Our target was a bacterial NADH:ubiquinone oxidoreductase intermediate-associated protein 30 domain-containing protein, with this sequence: MQATSTLLIDDFSGEQGTSAIGTEWRLFTDRVMGGVSDATSSFETIEGRRCLRLRGRVSLENNGGFIQVALPLAQGGRPFDASEFKGVRVWVRGNGKTYQIHLRTAQTRLPWQYFSAAFDSTALWRPVDLPFDGFKPENLQGKLDARGLQRIAVVAIGEEFEADVAVSRLEFYR

We began from this 77-residue minibinder: QKFAFIKKKLAKVKKYLRRTFKGKKAKKLAESLDDAFEFLKFDFGDNITIEDFEASIKVIFKNNGVKPIDFKDIFEQ

Predicted starting complex, target first:
């Protein structure tokens, strides 16, 4: 038996919004820290690919500035050990704006603490590889420890803009 | 269970907000607290701490122009 080169996180083939790893996607906004951004999310088929679409208006008011769709990487807040992988690969499309993948761990206790990597979007579906060693800490010290990942999110953040981004597949790659 | 204890604290903070602020502001702050609690629960499940919760309250209050509070005044009433 040969080991696979990747591990699927989700491809949105489930009919209940349950991810391929058995956890559930959830929408959050900067309301978690008192902000006023608005967002919706929807499971759709765009250009033949099932996906999760995040739309909304990012506002910096009240020291906010983000909207996101997030997925636990294991049940019950347990860490997931991704240390055998090099990073995350995501298939994305959007409205030409820049978005981020956020990873959270036991070190990221509060909403404004995370590890991030940016990607640009286009109107065409494309894969983007985001190596773990390219993720940067925000509002905390230290480097990402891939042995204890708790959450992955697709995030619109950092400036006022209209967000429209979709993800059709996420996986850990070697 | 820390989760049940923190849920009780959330209820007390919401009661404080209803007593201290009226109308829209109390509702807006309460919604932010609910979202913050769910955000922490989403990451940590039953392992969220009172310190995490208190830090979230402080930031929400600061971002909405609410003066710092002494949590003893809220939690011991």
């Amino acid at each position: 038996m040969q080991a696979t080169s990747t591990l699927l996180i989700d491809d949105f083939s489930g009919e209940q919004g349950t991810s391929a790893i058995g956890t559930e996607w959830r929408l959050f906004t900067d309301r978690v820290m008192g902000g006023v951004s608005d967002a919706t999310s929807s499971f759709e088929t765009i250009e033949g690919r099932r996906c999760l679409r995040l739309r909304g208006r990012v506002s910096l008011e009240n020291n906010g500035g983000f909207i996101q769709v997030a997925l636990p990487l294991a049940q019950g807040g347990r860490p997931f050990d991704a240390s055998e992988f090099k990073g995350v690969r995501v298939w994305v499309r959007g409205n030409g704006k820049t978005y981020q993948i956020h990873l959270r761990t036991a070190q990221t206790r509060l909403p404004w603490q995370y590890f991030s990597a940016a990607f640009d979007s286009t109107a065409l579906w494309r894969p983007v590889d985001l190596p773990f060693d390219g993720f940067k800490p925000e509002n905390l010290q230290g480097k990402l420890d891939a042995r204890g990942l708790q959450r992955i999110a697709v995030v619109a953040i950092g400036e006022e803009f209209e967000a429209d981004v979709a993800v059709s597949r996420l996986e850990f790659y070697r | 269970q820390k989760f049940a204890f923190i849920k009780k604290k959330l209820a007390k903070v919401k009661k404080y907000l209803r007593r201290t602020f009226k109308g829209k502001k109390a509702k807006k702050l309460a919604e932010s607290l609910d979202d913050a609690f769910e955000f922490l629960k989403f990451d940590f499940g039953d392992n969220i701490t009172i310190e995490d919760f208190e830090a979230s309250i402080k930031v929400i209050f600061k971002n909405n122009g609410v003066k710092p509070i002494d949590f003893k005044d809220i939690f011991e009433q």

Everything here was computed rather than measured: the complexes were models, and the binding outcomes were predictions drawn from them.

The site on the target combined nonpolar side chains, including F28, V32, M33, L110, P111 and W112, with the arginines R26, R31, R104, R109 and R151. The binder's second helix laid F39 and F42 against this surface and met arginines with E31, D35, E38 and D43. Its third helix reached target R109 with D52, and a loop around target N62 with a pair of asparagines. Each round was compared with the incumbent, the best design up to that point.

## Round 1: K28->M

With K28->M, the modelled complex seemed about as tightly bound as before. In the binder's second helix, K28 had only grazed target V36 and N62, and methionine found no lasting contact. Losing this peripheral charge apparently mattered little, and we kept the starting design.

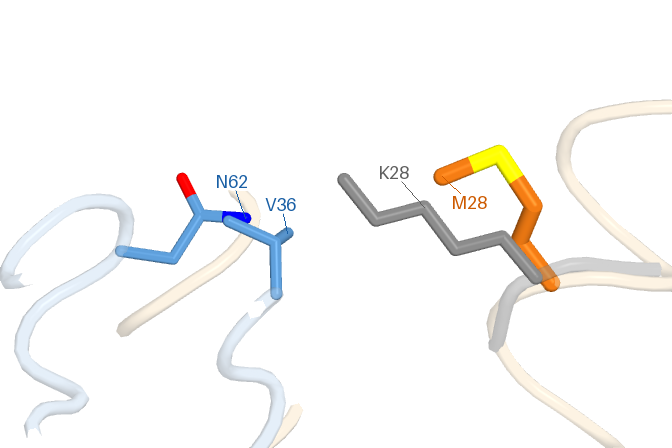
K28->M near target V36 and N62, with the old side chain in gray, the new one in orange and target residues in blue. Dashes in these pictures mark polar contacts in a single prediction; the discussion ignores those that don't recur across predictions.

## Round 2: D35->V and I60->F

The combination of D35->V and I60->F badly hurt predicted binding. Binder D35, in the second helix, had formed a salt bridge with target R31 and touched V32. I60, in the third, had rested on target V32, M33 and G34. The variant could not be placed reliably, so its contacts were unknown. Removing an acid or crowding that patch with a ring could each have been responsible. Neither mutation was kept.

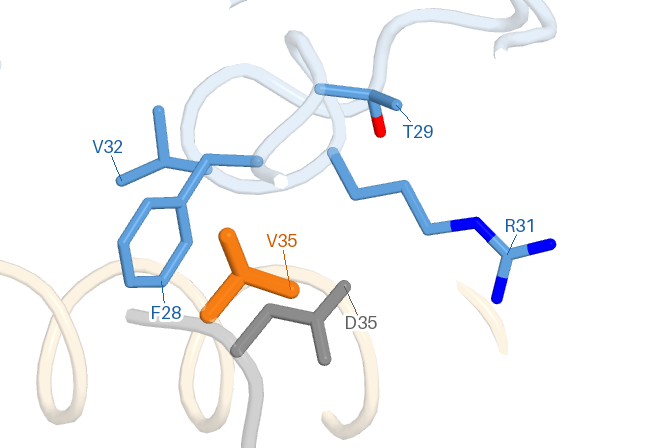
D35->V with target F28, T29, R31 and V32.

## Round 3: A36->L

Given A36->L, the variant was expected to fall short of the incumbent. The second-helix alanine had sat against target V32, whereas leucine reached P111 instead. Binder N63 gained a backbone hydrogen bond, but S32 and D35 stopped packing against target R31, and A55 left target L110. The larger side chain may have shifted the helix, and we stayed with alanine.

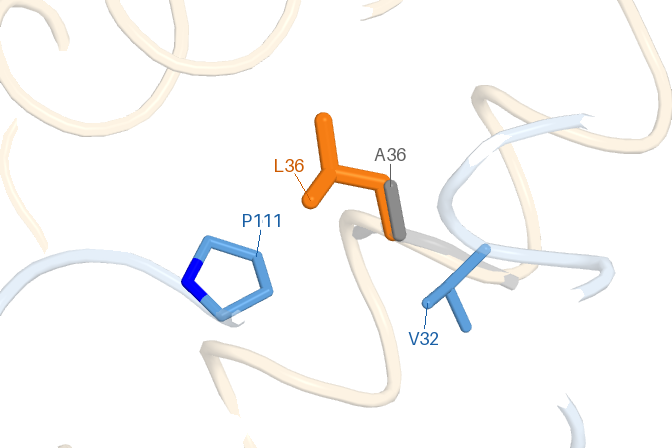
A36->L with target V32 and P111.

## Round 4: L40->W

The L40->W variant was predicted to bind less tightly than the incumbent. Leucine, in the binder's second helix, had only brushed target R109, and tryptophan merely brushed R109 and L110. Binder N47 even gained a backbone hydrogen bond to R109, so the contacts did not explain the decline. The mutation was dropped.

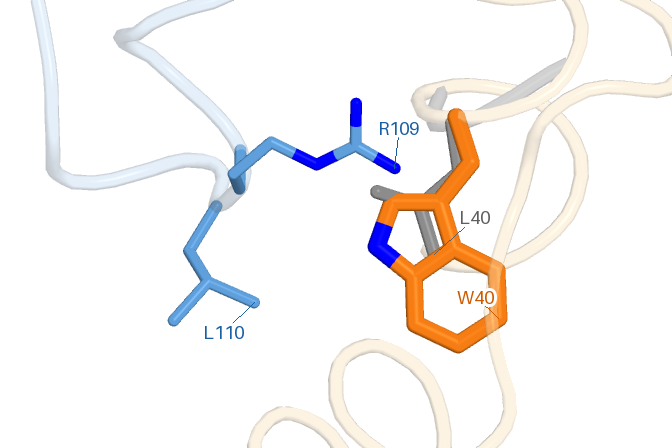
L40->W with target R109 and L110.

## Round 5: T49->L and S56->T

With T49->L and S56->T, the computed complex seemed more tightly bound. In a binder loop, T49 had hardly reached target R109, while leucine lay against it. In the third helix, S56 had skimmed target L110 and P111, while threonine settled onto P111. Binder D52 also picked up target L110 as A55 let it go.

Both mutations added nonpolar surface, which plausibly suited a proline ring and the hydrocarbon stem of an arginine. We could not divide the credit, and both entered the incumbent.

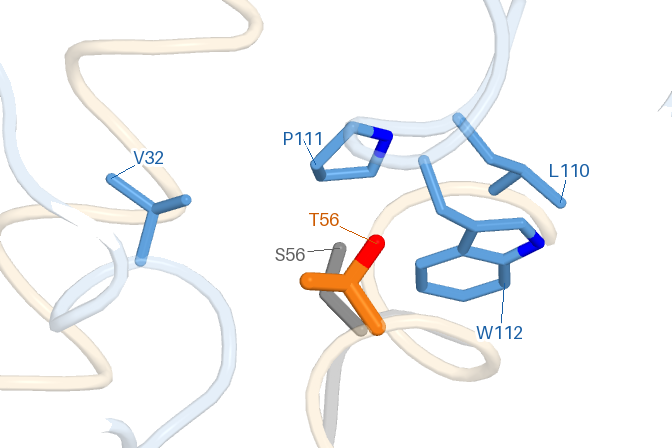
S56->T with target V32, L110, P111 and W112.

## Round 6: F42->M

The F42->M change helped predicted binding. The second-helix phenylalanine had touched target R26, F28, A70, L71, P72 and R151, and methionine kept all but L71. Elsewhere, binder V59 gained target M33, while D35 lost its packing against R31. A flexible nonpolar chain may have fitted this surface more comfortably than a rigid ring. M42 was carried forward.

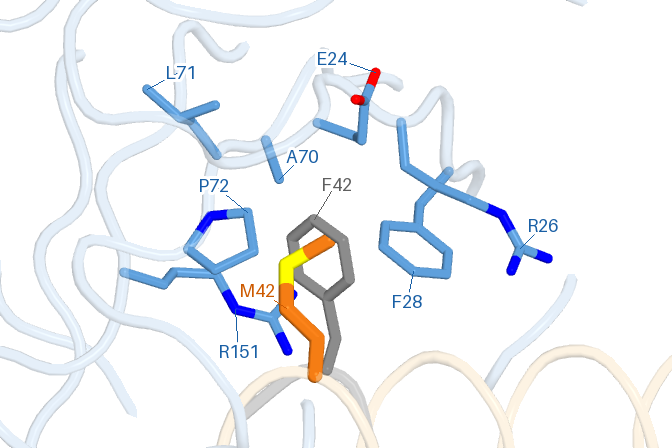
F42->M with target E24, R26, F28, A70, L71, P72 and R151.

## Round 7: E31->D and M42->Y

Given E31->D and M42->Y, both in the second helix, the variant was expected to trail the incumbent. The shorter acid preserved the packing and salt bridge with target R31. Tyrosine kept methionine's partners and added hydrogen bonds to the backbone of target E24, R26 and A70.

So extra hydrogen bonds did not guarantee a better prediction. Perhaps the returning ring, or the cost of taking its hydroxyl out of water, outweighed them, though neither mutation was tested alone. The incumbent stood.

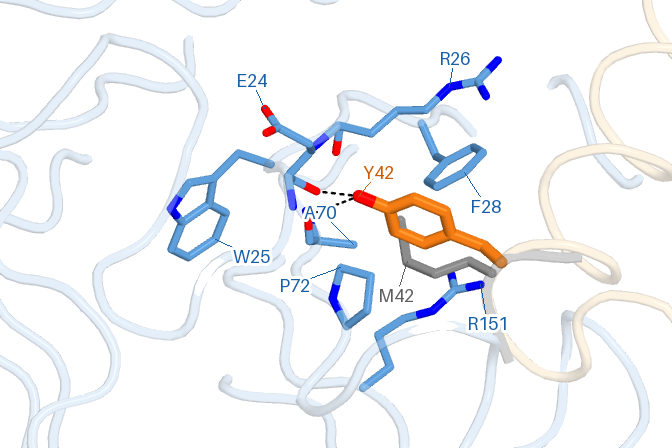
M42->Y with target E24, W25, R26, F28, A70, P72 and R151.

## Round 8: A36->V and N63->H

The variant carrying A36->V and N63->H was predicted to hold the target less tightly. Valine touched target V32, as alanine had. In the third helix, binder N63 had hydrogen-bonded to the backbone of target M33 and N62, and to the target's own N63. Histidine retained only that last partner.

Binder N64 also lost its bonds to target G34 and N62, and E31 stopped packing against R31. The disrupted polar network was a plausible cause, although added bulk at binder position 36 could have contributed. We kept neither mutation.

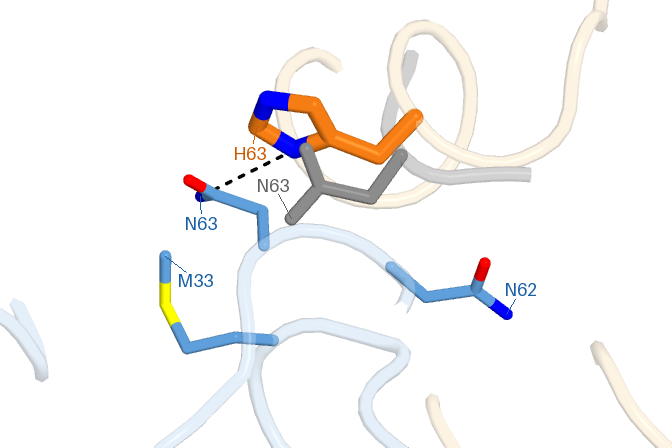
N63->H with target M33, N62 and N63.

## Round 9: E31->R

With E31->R, the modelled complex seemed roughly as tightly bound as the incumbent. The binder's glutamate had packed against target R31 and formed a salt bridge, and arginine put a like charge there instead. We might have expected a penalty, but exposed salt bridges often contribute little, and a long side chain can turn toward water. E31 stayed.

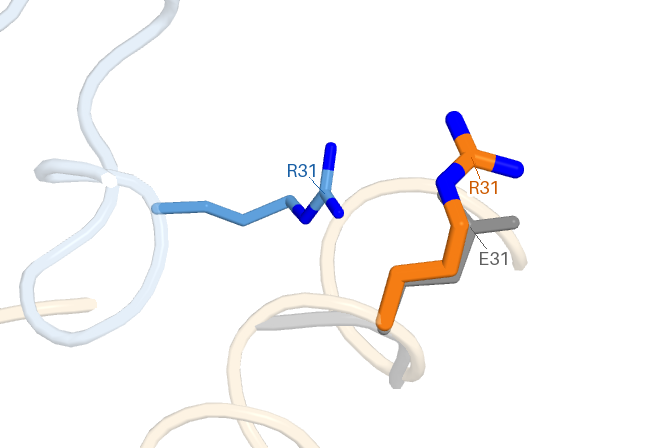
E31->R beside target R31.

## Round 10: I6->T

The I6->T change improved predicted binding. This position lay in a loop near the start of the binder, and neither residue had a lasting contact with the target. Elsewhere, binder L40 gained target L110, while E38 lost packing against R26 and V59 left M33. An indirect effect on the binder's shape was possible, but the contacts offered no clear explanation. T6 joined the incumbent.

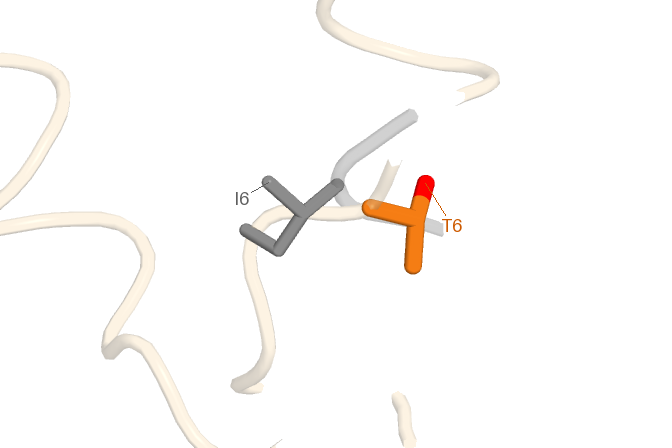
I6->T, with no target residue close enough to be drawn.

## Round 11: F44->Y

Given F44->Y, the variant was expected to roughly equal the incumbent. Both rings, on the binder's second helix, lay against target R109. Tyrosine added a hydrogen bond to the backbone of target T108, while binder L40 lost target L110. The gain and loss may have offset each other, and we retained F44.

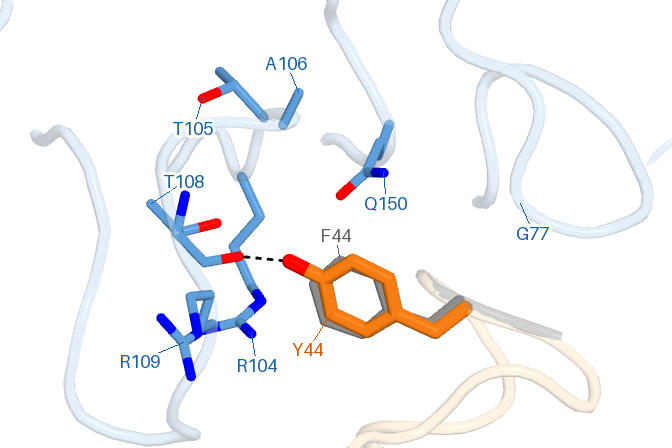
F44->Y with target R104, T105, A106, T108, R109 and Q150.

## Round 12: E31->R

The E31->R variant, now built on the incumbent containing T6, was predicted to bind about as tightly as that design. Once again, packing and a salt bridge with target R31 gave way to neighbouring positive charges. The repeat suggested that this particular bridge was dispensable, but the incumbent was unchanged.

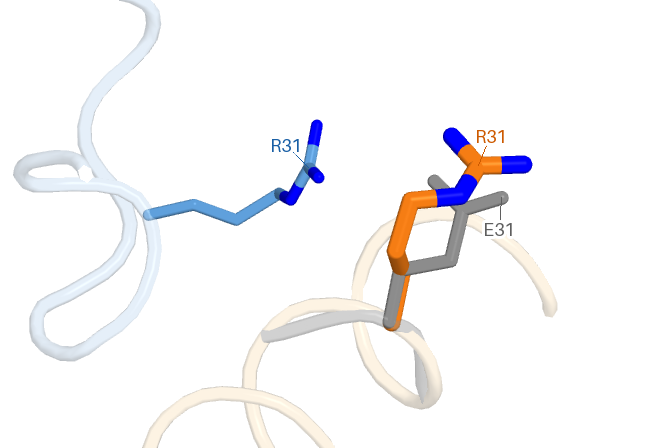
E31->R next to target R31.

## Round 13: L40->H

With L40->H, the computed complex seemed neither tighter nor looser. By now binder L40 rested on target L110 and P111, and histidine kept only P111. Binder V59 regained target M33, while E31 lost packing against R31. The position apparently tolerated a modest polar ring, although the larger tryptophan had fared worse in an earlier background. We kept leucine.

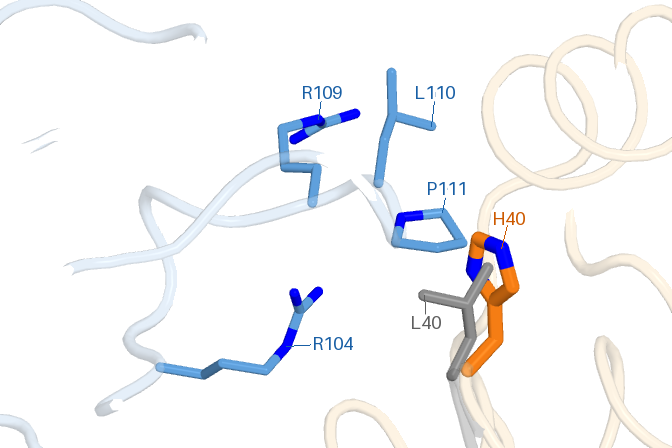
L40->H with target R104, R109, L110 and P111.

## Round 14: F39->L and N63->S

The pairing of F39->L and N63->S hurt predicted binding. Binder F39 had nestled among target F28, V32, R104, P111 and R151, with a backbone hydrogen bond to R151. Leucine lost that bond and R104. Serine preserved the bonds to the backbone of target M33 and N62, but traded the packing on N62 and all contact with target N63 for G34.

Binder L40 also left target L110, and E51 lost a salt bridge to R109, though L49 gained packing there. An aromatic face can pair favorably with arginine, so losing the ring may have mattered, but either mutation could have caused the decline. Both were discarded.

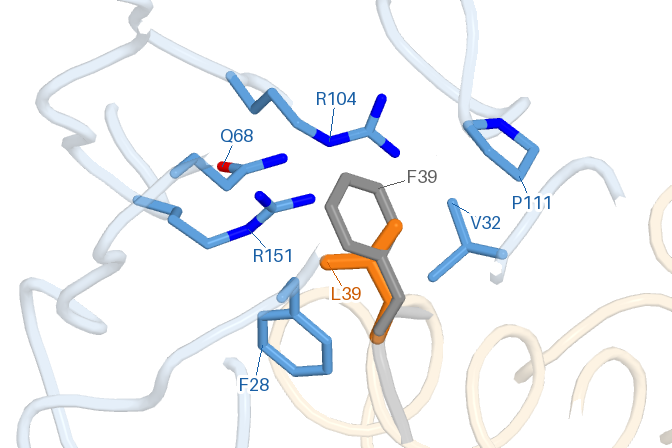
F39->L with target F28, V32, Q68, R104, P111 and R151.

## Round 15: K8->R and I57->V

Given K8->R and I57->V, the variant was expected to match the incumbent, more or less. These conservative mutations lay in the binder's first and third helices, without sustained target contact before or after. At target R109, packing from binder L49 replaced the salt bridge from E51, possibly an even exchange. Neither mutation was adopted.

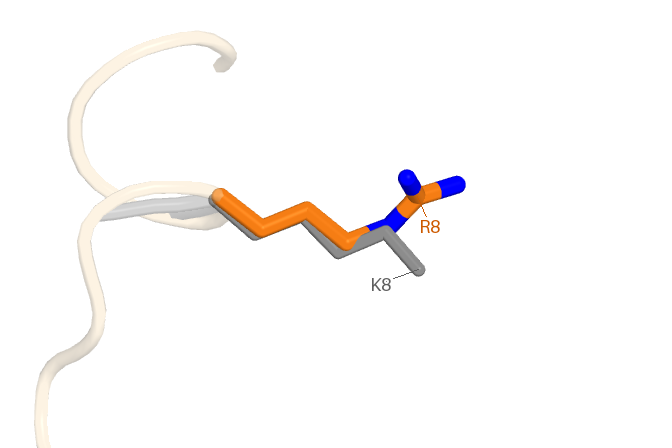
K8->R, with no target residue near enough to appear.

## Round 16: A36->F and A55->E

The variant with A36->F and A55->E was predicted to bind far less tightly than the incumbent. Phenylalanine kept target V32 and added P111. In the third helix, glutamate pressed against target L110 and W112, which alanine had scarcely reached. Binder T56 gained W112, but L40 lost L110 and P111, and N64 lost its bond to the backbone of target G34.

The ring may have crowded the interface, and the acid may have been uncomfortable against nonpolar side chains. We could not separate those effects, and kept neither mutation.

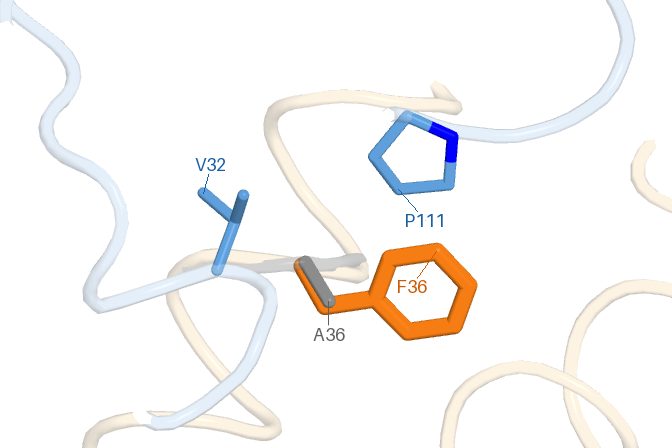
A36->F with target V32 and P111.

## What the predictions favored

The best design carried I6->T, F42->M, T49->L and S56->T. It was predicted to bind far better than the starting design, with a confidently modelled interface.

Its sequence was: QKFAFTKKKLAKVKKYLRRTFKGKKAKKLAESLDDAFEFLKMDFGDNILIEDFEATIKVIFKNNGVKPIDFKDIFEQ

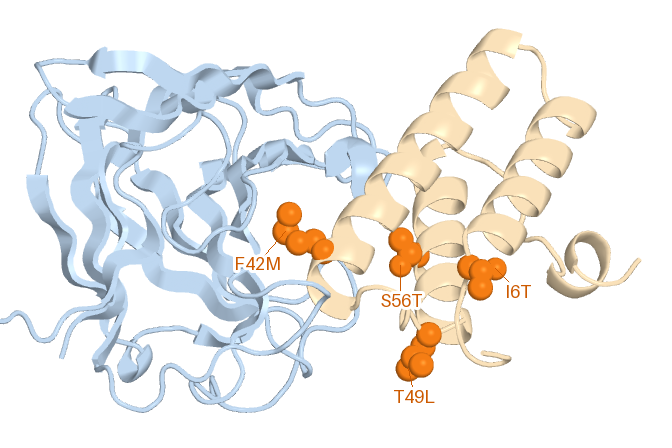
The whole final complex, with the target in pale blue, the binder in pale orange and side chains that differ from the start as orange spheres.

The predictions favored a closely fitted nonpolar center. Binder F39 lay among target F28, V32, P111 and nearby arginines, and flexible methionine outperformed phenylalanine at binder position 42. L49 and T56 helped as a pair near target R109 and P111, while V59 and I60 covered target W112, V32 and M33. T6 helped for reasons that remained unclear.

Around that center, the best model kept binder acids against target arginines: D35 with R31, E38 with R26, D43 with R104 and R151, and E51 and D52 with R109. Their individual worth was untested, and the bridge from binder E31 appeared optional. Binder N63 and N64 supplied hydrogen bonds around target M33, G34 and N62, and both variants replacing binder N63 fared worse, though each carried another mutation.

What the predictions discouraged most consistently was bulk at binder position 36, where every variant with something larger than alanine fell behind. Tryptophan at binder position 40 also did poorly, as did the pairs containing tyrosine at 42, glutamate at 55, or valine at 35 with phenylalanine at 60. On this target, the models favored side chains that fitted without displacing their neighbours.